# Designing a minibinder against a 2Fe-2S cluster binding domain

How do you grip a greasy patch that has an acid on one side and a base on the other? Exposed methionines and an isoleucine call for hydrophobic cover, while the charges and backbone groups around them need polar partners to make up for displaced water. That is the problem posed by our target, a 2Fe-2S iron-sulfur cluster binding domain-containing protein from Alphaproteobacteria.

Here is the target sequence: MPKVVIHYAGKTYEANVPTGMSVLIGASMCGLEELGFGDCGGNLVCATCHVRVNSGTFSAMKYDEQLTLDTLPQTFANSRMACQLRVSEDCDVEWMGAHR

And here is our starting binder, 83 residues long: SIRRMLRRLRRLVVRMLERPGDRELAREFRRIVEEFAEHPGDNEERRFIAMMGEHIVERIEEHRVSRSLMRELLRLLDLVLER

Here is the predicted structure of the unmutated complex.
Amino acid sequence: MPKVVIHYAGKTYEANVPTGMSVLIGASMCGLEELGFGDCGGNLVCATCHVRVNSGTFSAMKYDEQLTLDTLPQTFANSRMACQLRVSEDCDVEWMGAHR
Amino acid sequence: SIRRMLRRLRRLVVRMLERPGDRELAREFRRIVEEFAEHPGDNEERRFIAMMGEHIVERIEEHRVSRSLMRELLRLLDLVLER
Repeated sequence: MPKVVIHYAGKTYEANVPTGMSVLIGASMCGLEELGFGDCGGNLVCATCHVRVNSGTFSAMKYDEQLTLDTLPQTFANSRMACQLRVSEDCDVEWMGAHR
Repeated sequence: SIRRMLRRLRRLVVRMLERPGDRELAREFRRIVEEFAEHPGDNEERRFIAMMGEHIVERIEEHRVSRSLMRELLRLLDLVLER
């Protein structure tokens, strides 16, 4: 099972997830939901699963993900929504926090 | 059999997504998850299904049911059952 590494607030969280599952599930299984990760349940209506991709291979961003990112006050070239990131190999992301 | 149990679990997840907050469905889900988690075997995906199931049961007990977790469990059940 691929490993998902998630950095937040100087800490590193890890989860192994089956291929085809999302980075959001990885975050949920390693306890980041308790910190506000994915509050909208992965429906692309809020910013609580905004991550920056440090490494990993993911499909191209779809239009609804782009629209959601466009609503955020600050994004980066490597910004993605974790619920849209389907895991196929080991990956590393940074969570931007529940307030971003 | 394991596949029969997985199909039961899948049907239950679909119903739970249709009827959020149904306590009878939640109790049945807990029972099936507990039975499945006792003996998932060496299969990594079955062990992950058990962990997701247990995580969802904890969320139900805390009154914080996540539709996203339920949908992802459904996705994994579909992937496993397609084999």

Every structure here is computed, so every effect on binding is a prediction rather than a measurement.

The binder lays its third and fourth helices across the target's Val17, Pro18, Met21, Ile25 and Met29, with target Glu33 and Arg86 on the flanks. In each trial, a script makes replacements in the best binder so far, which we call the template.

## Glu54→Arg/Arg59→His

Binder Glu54 has no steady target contact, while Arg59 rests against target Glu33 and forms a salt bridge with it. With this pair, predicted binding holds about steady, and we keep the template.

Arg54 stays clear of the target, and His59 hydrogen-bonds to Glu33. Binder Arg64 loses a salt bridge to target Glu34, but an unfavorable approach by binder Glu62 to that acid also disappears. These changes may roughly cancel.

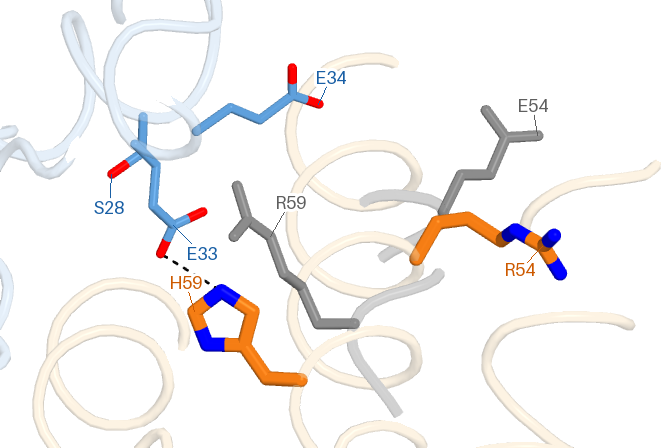
Arg59→His and Glu54→Arg near target Ser28, Glu33 and Glu34, with old side chains in gray, new ones in orange and target residues in blue. Only one of the repeated predictions is pictured each time, with dashes for its possible hydrogen bonds; the description keeps to bonds found in a majority of the models.

## Met51→Ile/Arg75→Ala

Binder Met51 grazes target Met29, and Arg75 lies against target Arg86, positive beside positive. Here the replacements lower predicted binding, so the template stays.

Ile51 packs on Met29, while Ala75 loses touch with the target. The contacts of binder Glu62 and Arg64 with target Glu34 vanish again. Perhaps removing a repulsion is not enough when contact goes with it, though either replacement could be responsible.

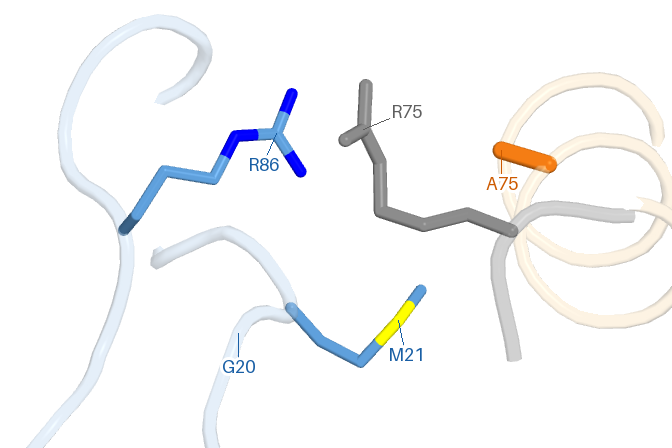
Arg75→Ala, with target Gly20, Met21 and Arg86.

## Phe48→Trp/Glu72→Ala

Binder Phe48 covers target Met1, Val17, Pro18, Ile25 and Met29. Glu72 lies on target Met21 and Ile25, hydrogen-bonds to the Ser22 backbone and pairs with Arg86. The forecast is a large affinity loss, and we discard the variant.

There is no reliable pose to inspect. Tryptophan may be too bulky, and alanine cannot make glutamate's polar bonds.

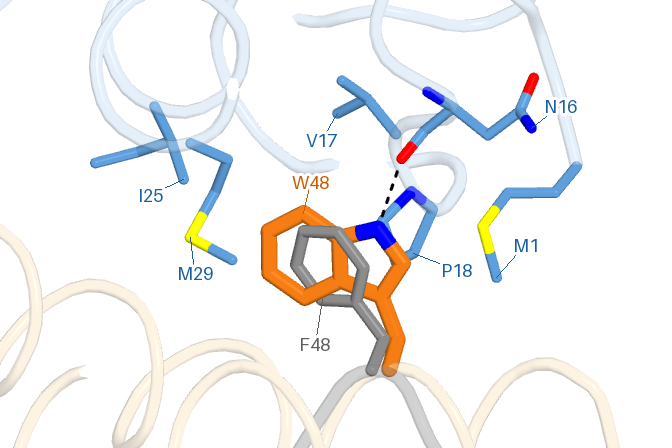
Phe48→Trp, with target Val17, Pro18, Ile25 and Met29.

## Glu44→Trp/Glu72→Phe

Binder Glu44 touches target Met1, and Glu72 bridges target Ser22 and Arg86. With these two aromatics, predicted binding weakens sharply, and the template stands.

The binder cannot be placed with confidence. Phenylalanine offers plenty of hydrophobic surface but no charge, so I suspect the lost polar bonds at 72, although Trp44 may contribute.

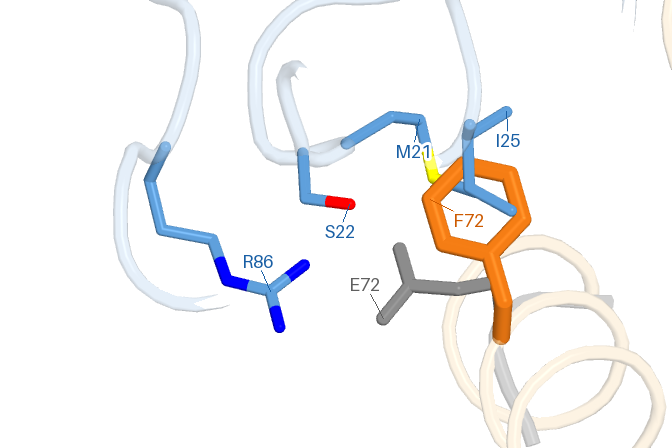
Glu72→Phe laid onto the template's pose, with target Met21, Ser22, Ile25 and Arg86.

## Arg59→Trp/Leu76→His

Binder Arg59 pairs with target Glu33, and Leu76 sits on target Pro18 and Met21. Here the pair lowers expected binding, and we set it aside.

The pose is uncertain, so we have only chemistry to go on. Tryptophan gives up a salt bridge, and histidine brings a polar ring to a greasy spot. Either could be costly.

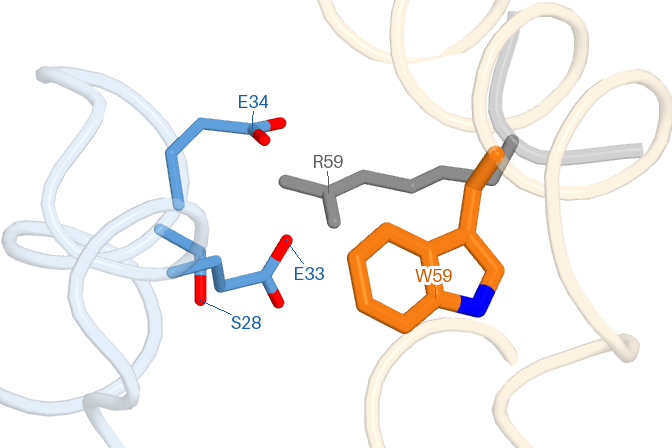
Arg59→Trp laid onto the template's pose, with target Ser28, Glu33 and Glu34.

## Glu45→Leu/Phe48→His

Binder Glu45 only brushes target Pro18, while Phe48 spans the hydrophobic patch. The prediction flags a large affinity loss, so neither replacement is kept.

No dependable pose emerges. Histidine keeps a ring at 48, but a smaller, more polar one, which probably suits this patch poorly.

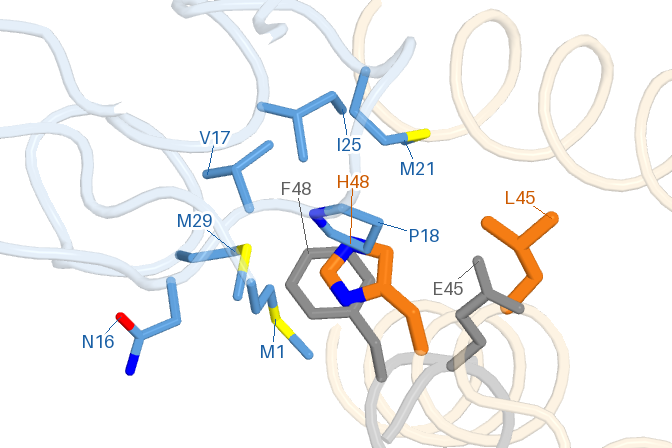
Phe48→His and Glu45→Leu, with target Met1, Val17, Pro18, Ile25 and Met29.

## Pro40→Ile/Met51→Arg

Binder Pro40 sits in a loop with no steady target contact, and Met51 grazes target Met29. With this pair, predicted binding improves, and both enter the template.

Ile40 makes no steady contact either, but Arg51 packs on Met29, a reminder that arginine has a long hydrocarbon stem. Binder Arg75 gains contact with target Met21, while binder His55, Arg59 and Arg71 each lose an interaction. Ile51 also packed on Met29 in a weaker variant, so that contact alone is an incomplete explanation. Arginine's polar tip or the altered loop may matter.

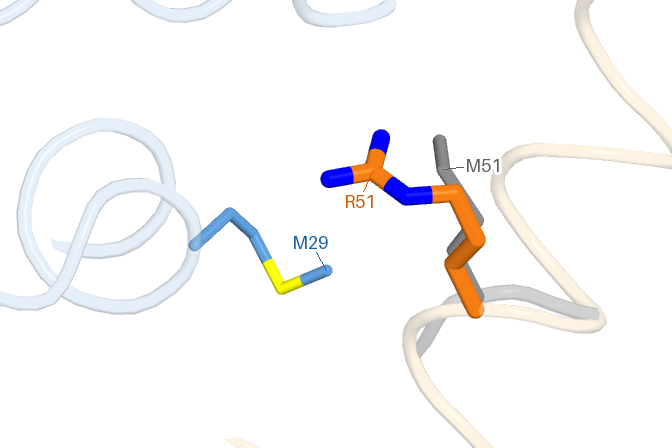
Met51→Arg, with target Met29.

## Glu44→Ala/Glu45→Gln

In the new template, both binder glutamates skim target Met1, and Glu45 also skims Pro18. Here removing their charges lowers predicted binding, so both stay.

Ala44 still skims Met1, Gln45 loses contact, and binder His55 regains its packing on target Met29. These small shifts do not explain the loss.

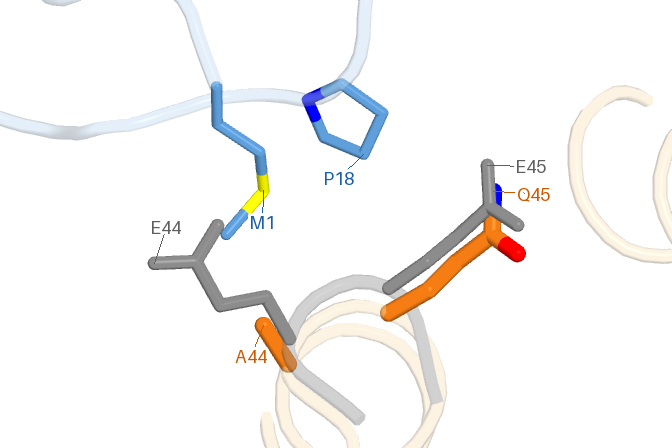
Glu45→Gln and Glu44→Ala, with target Met1 and Pro18.

## Leu69→Met/Arg75→Glu

Binder Leu69 just reaches target Ile25. Arg75 rests on target Met21 and against the like-charged Arg86. The forecast is a large affinity gain, and this variant becomes the template.

Met69 packs on Ile25, and Glu75 forms a salt bridge with Arg86. Binder Met52, His55 and Arg59 also gain packing, while Ser68 loses some. Recall that alanine at 75 only removed the repulsion, whereas glutamate turns it into attraction. That is a plausible source of the gain, though the flexible methionine may share the credit.

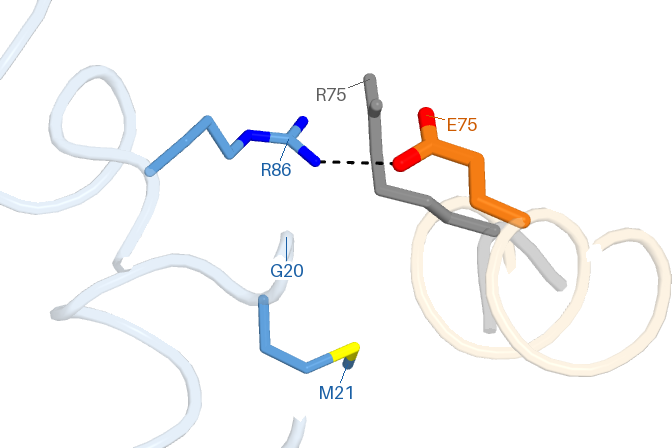
Arg75→Glu, with target Gly20, Met21 and Arg86.

## Arg30→Lys/Arg59→Lys

Binder Arg30, on the second helix, has no steady target contact, and Arg59 pairs with target Glu33. With two lysines, predicted binding barely moves, and we keep the template.

Lys30 stays clear, while Lys59 forms salt bridges with both Glu33 and Glu34 of the target. Binder Met69 gains target Met29 as binder Met52 loses target Ile25. Position 59 seems to accept several partners for these acids, perhaps because water softens charge interactions at the rim.

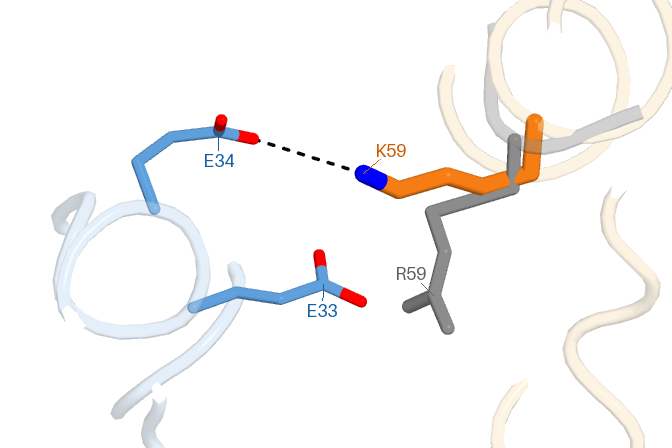
Arg59→Lys, with target Glu33 and Glu34.

## Ser66→Asp/Arg67→Phe

Neither binder residue makes steady target contact. Ser66 lies in the loop before the fourth helix, and Arg67 begins that helix. Here the pair raises predicted binding, and we carry both forward.

Phe67 has no steady contact, and Asp66 actually sits near the like-charged target Glu33. Binder Met69 gains packing on target Met29, while binder Met52 and Arg59 lose some. The contacts do not explain the gain. Aspartate often caps the start of a helix, so it may be steadying the binder itself.

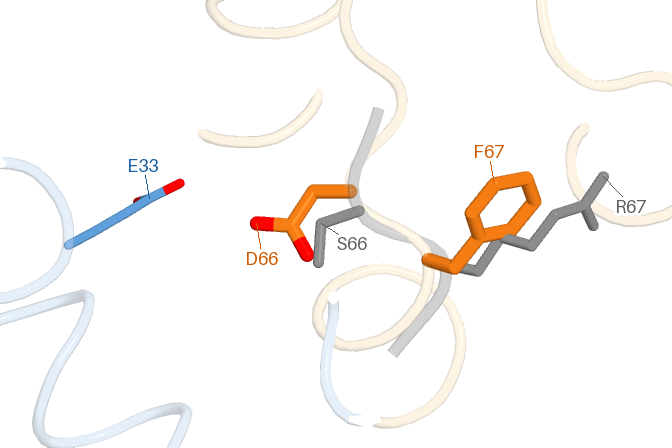
Ser66→Asp and Arg67→Phe, with target Glu33.

## Leu9→Met/Ser68→Ala

Binder Leu9, on the first helix, has no steady target contact. Ser68 rests on target Gly41 and hydrogen-bonds to its backbone. The prediction suggests little change in affinity, so the template stays.

Met9 remains clear. Ala68 gives up the hydrogen bond and lightly touches target Leu24, Ile25 and Gly41, while binder Phe48 gains target Met21. The serine's bond appears dispensable, at least with another small residue in its place.

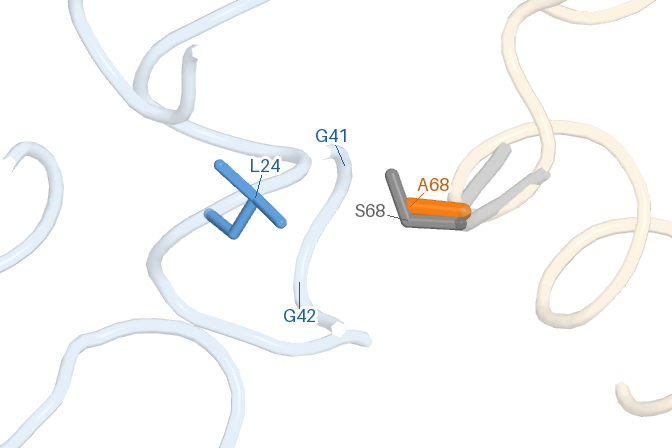
Ser68→Ala, with target Leu24, Gly41 and Gly42.

## Phe48→Val/Arg64→Asn

Binder Phe48 covers target Val17, Pro18, Ile25 and Met29, and Arg64 now pairs with target Glu33. With these shorter side chains, predicted binding weakens greatly, and we drop both.

Val48 reaches only Pro18 and Met29, and Asn64 merely brushes target Asp39. Binder Arg51 loses a hydrogen bond to the target's Met29 backbone, among other rearrangements. Valine probably leaves the patch underfilled, though the lost salt bridge may add to the cost.

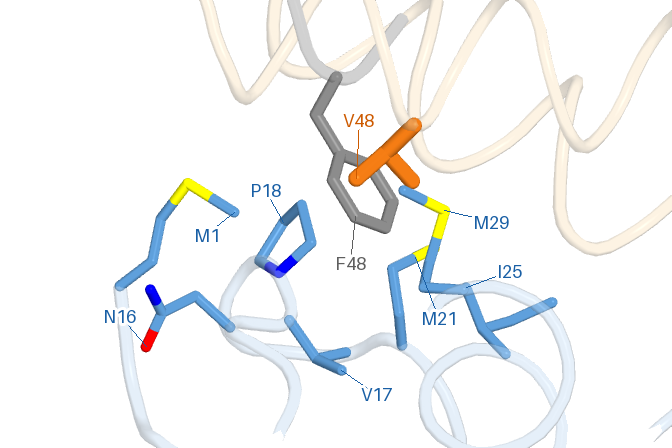
Phe48→Val, with target Val17, Pro18, Ile25 and Met29.

## Asp66→His/Met69→Val

Binder Asp66 sits near target Glu33, and Met69 spans target Ile25 and Met29. Here the replacements lower predicted binding, and the template holds.

His66 touches Glu33 and hydrogen-bonds to it, while Val69 keeps only Ile25. Binder Met52 and Arg71 pick up contacts too. Valine's shorter reach, or the loss of a helix cap, may outweigh these additions.

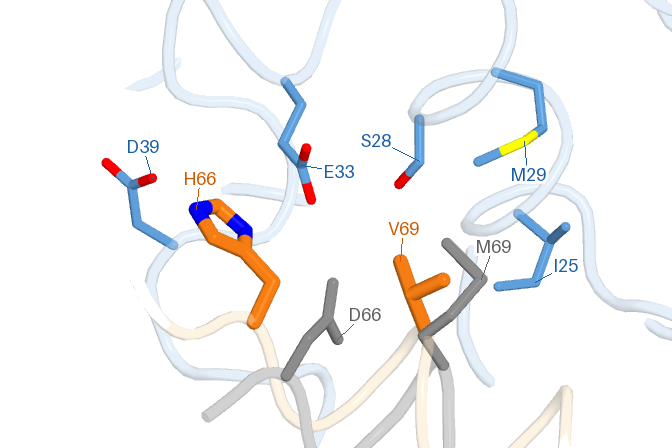
Met69→Val and Asp66→His, with target Ile25, Met29 and Glu33.

## Asp66→Lys/Glu75→Tyr

Binder Asp66 faces the like charge of target Glu33, while Glu75 pairs with target Arg86. The forecast is an affinity loss, so we keep both acids.

Lys66 forms a salt bridge with Glu33 and hydrogen-bonds to the target's Gly38 backbone, and binder Arg59 and Arg64 both pair with target Glu34. But Tyr75 trades Arg86 for target Gly20, and binder Glu72 loses its hold on target Ser22. I infer that gains on the acidic flank cannot make up for damage around Arg86, though losing Asp66 may also hurt.

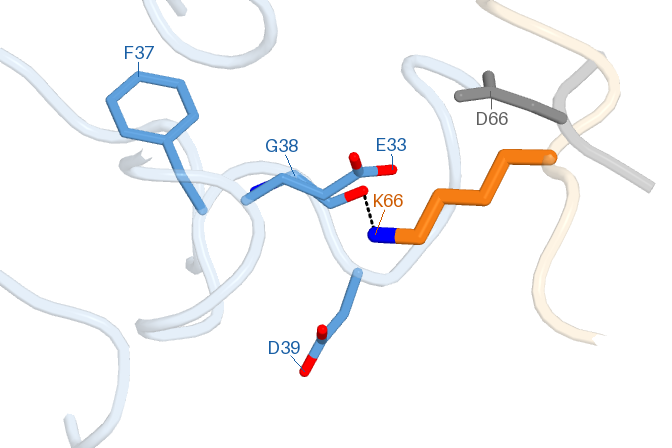
Asp66→Lys, with target Glu33, Phe37, Gly38 and Asp39.

## Phe48→Ser/Arg64→Leu

We return to binder Phe48 on the hydrophobic patch and Arg64 beside target Glu33. With this pair, expected binding falls steeply, and the template is unchanged.

No trustworthy pose is found. Serine would leave the patch largely uncovered, and leucine cannot pair with an acid.

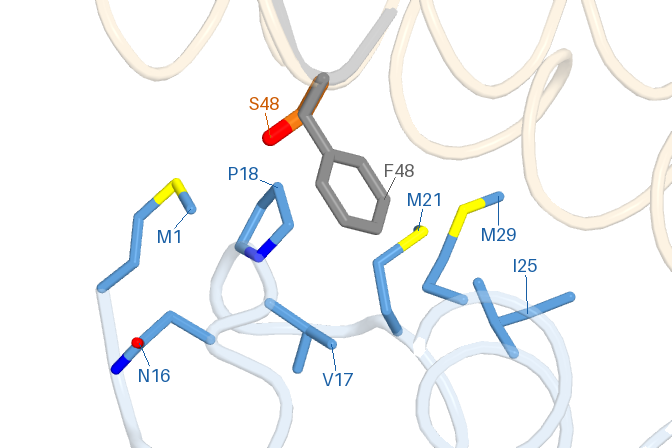
Phe48→Ser laid onto the template's pose, with target Val17, Pro18, Ile25 and Met29.

## Arg71→Glu/Glu72→Asp

Binder Arg71 brushes target Gly41 and Asn43. Glu72 lies on target Met21 and Ile25, hydrogen-bonds to both the backbone and side chain of Ser22, and pairs with Arg86. Here the replacements lower predicted binding sharply, and neither is kept.

Glu71 has no steady contact. Asp72 still touches Met21 and Ile25 but loses Ser22 and Arg86. Aspartate has the same charge as glutamate with one carbon less, so reach seems to matter, although the charge reversal at 71 could contribute.

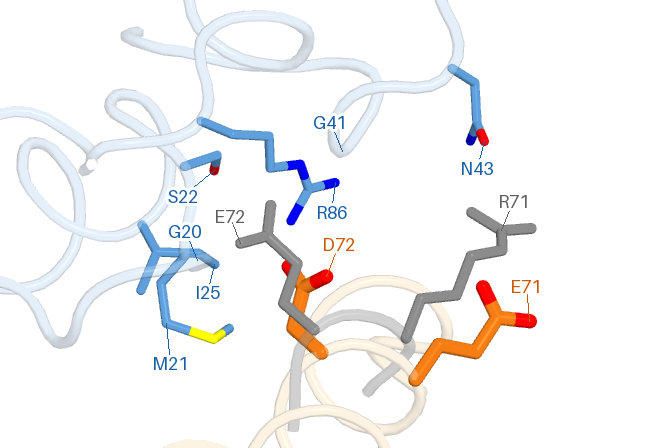
Glu72→Asp and Arg71→Glu, with target Met21, Ser22, Ile25, Asn43 and Arg86.

## Phe48→Leu/Glu72→Lys

Binder Phe48 covers the hydrophobic patch, and Glu72 links target Ser22 and Arg86. The prediction flags a large affinity loss, and we retain the template.

The pose is again unreliable. Leucine is greasy but lacks the broad ring, and lysine would bring a positive charge toward Arg86.

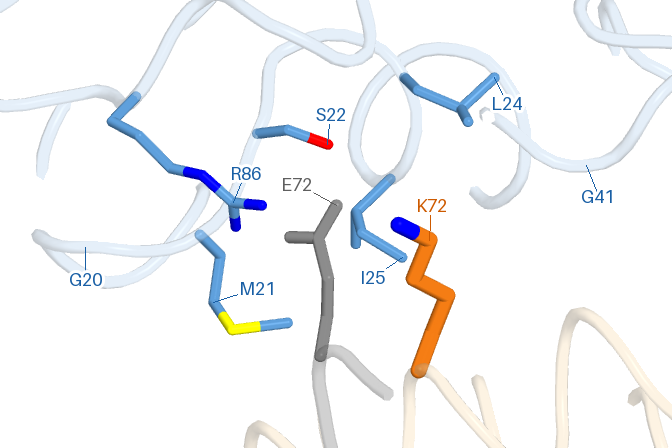
Glu72→Lys, with target Met21, Ser22, Ile25 and Arg86.

## What this target wants

The best design carries Pro40→Ile/Met51→Arg/Ser66→Asp/Arg67→Phe/Leu69→Met/Arg75→Glu. It is predicted to bind far better than the starting binder, with a confidently modeled interface.

Its sequence is: SIRRMLRRLRRLVVRMLERPGDRELAREFRRIVEEFAEHIGDNEERRFIARMGEHIVERIEEHRVDFSMMRELLELLDLVLER

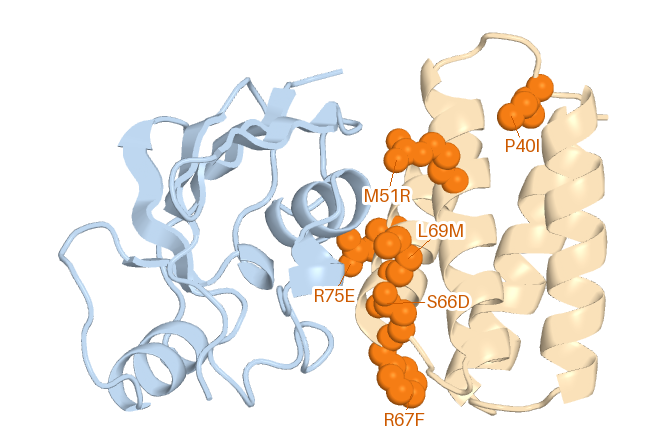
The whole complex, with the target in pale blue, the binder in pale orange and side chains that differ from the start as orange spheres.

Because replacements always come in pairs, our lessons about single positions are inferences. The predictions most consistently favor binder Phe48 over target Val17, Pro18, Ile25 and Met29, and binder Glu72 reaching target Ser22 and Arg86. Every variant that changes either fares far worse.

Around these anchors, they favor a second acid at binder position 75 for Arg86, and hydrophobic cover from binder Met52, Met69 and Leu76. Binder Arg51 both packs on target Met29 and hydrogen-bonds to its backbone. Target Glu33 is met by binder His55, Arg59 and Arg64, with histidine or lysine also tolerated at 59. Serine and alanine both suit binder position 68. Binder Ile40, Asp66 and Phe67 come with predicted gains that their contacts do not explain.

The predictions argue against resizing the ring at binder position 48 or making it polar, against shortening or neutralizing Glu72, and against facing target Arg86 with a positive charge. They also warn against trading the bonds to target Ser22 and Arg86 for extra salt bridges on the acidic flank.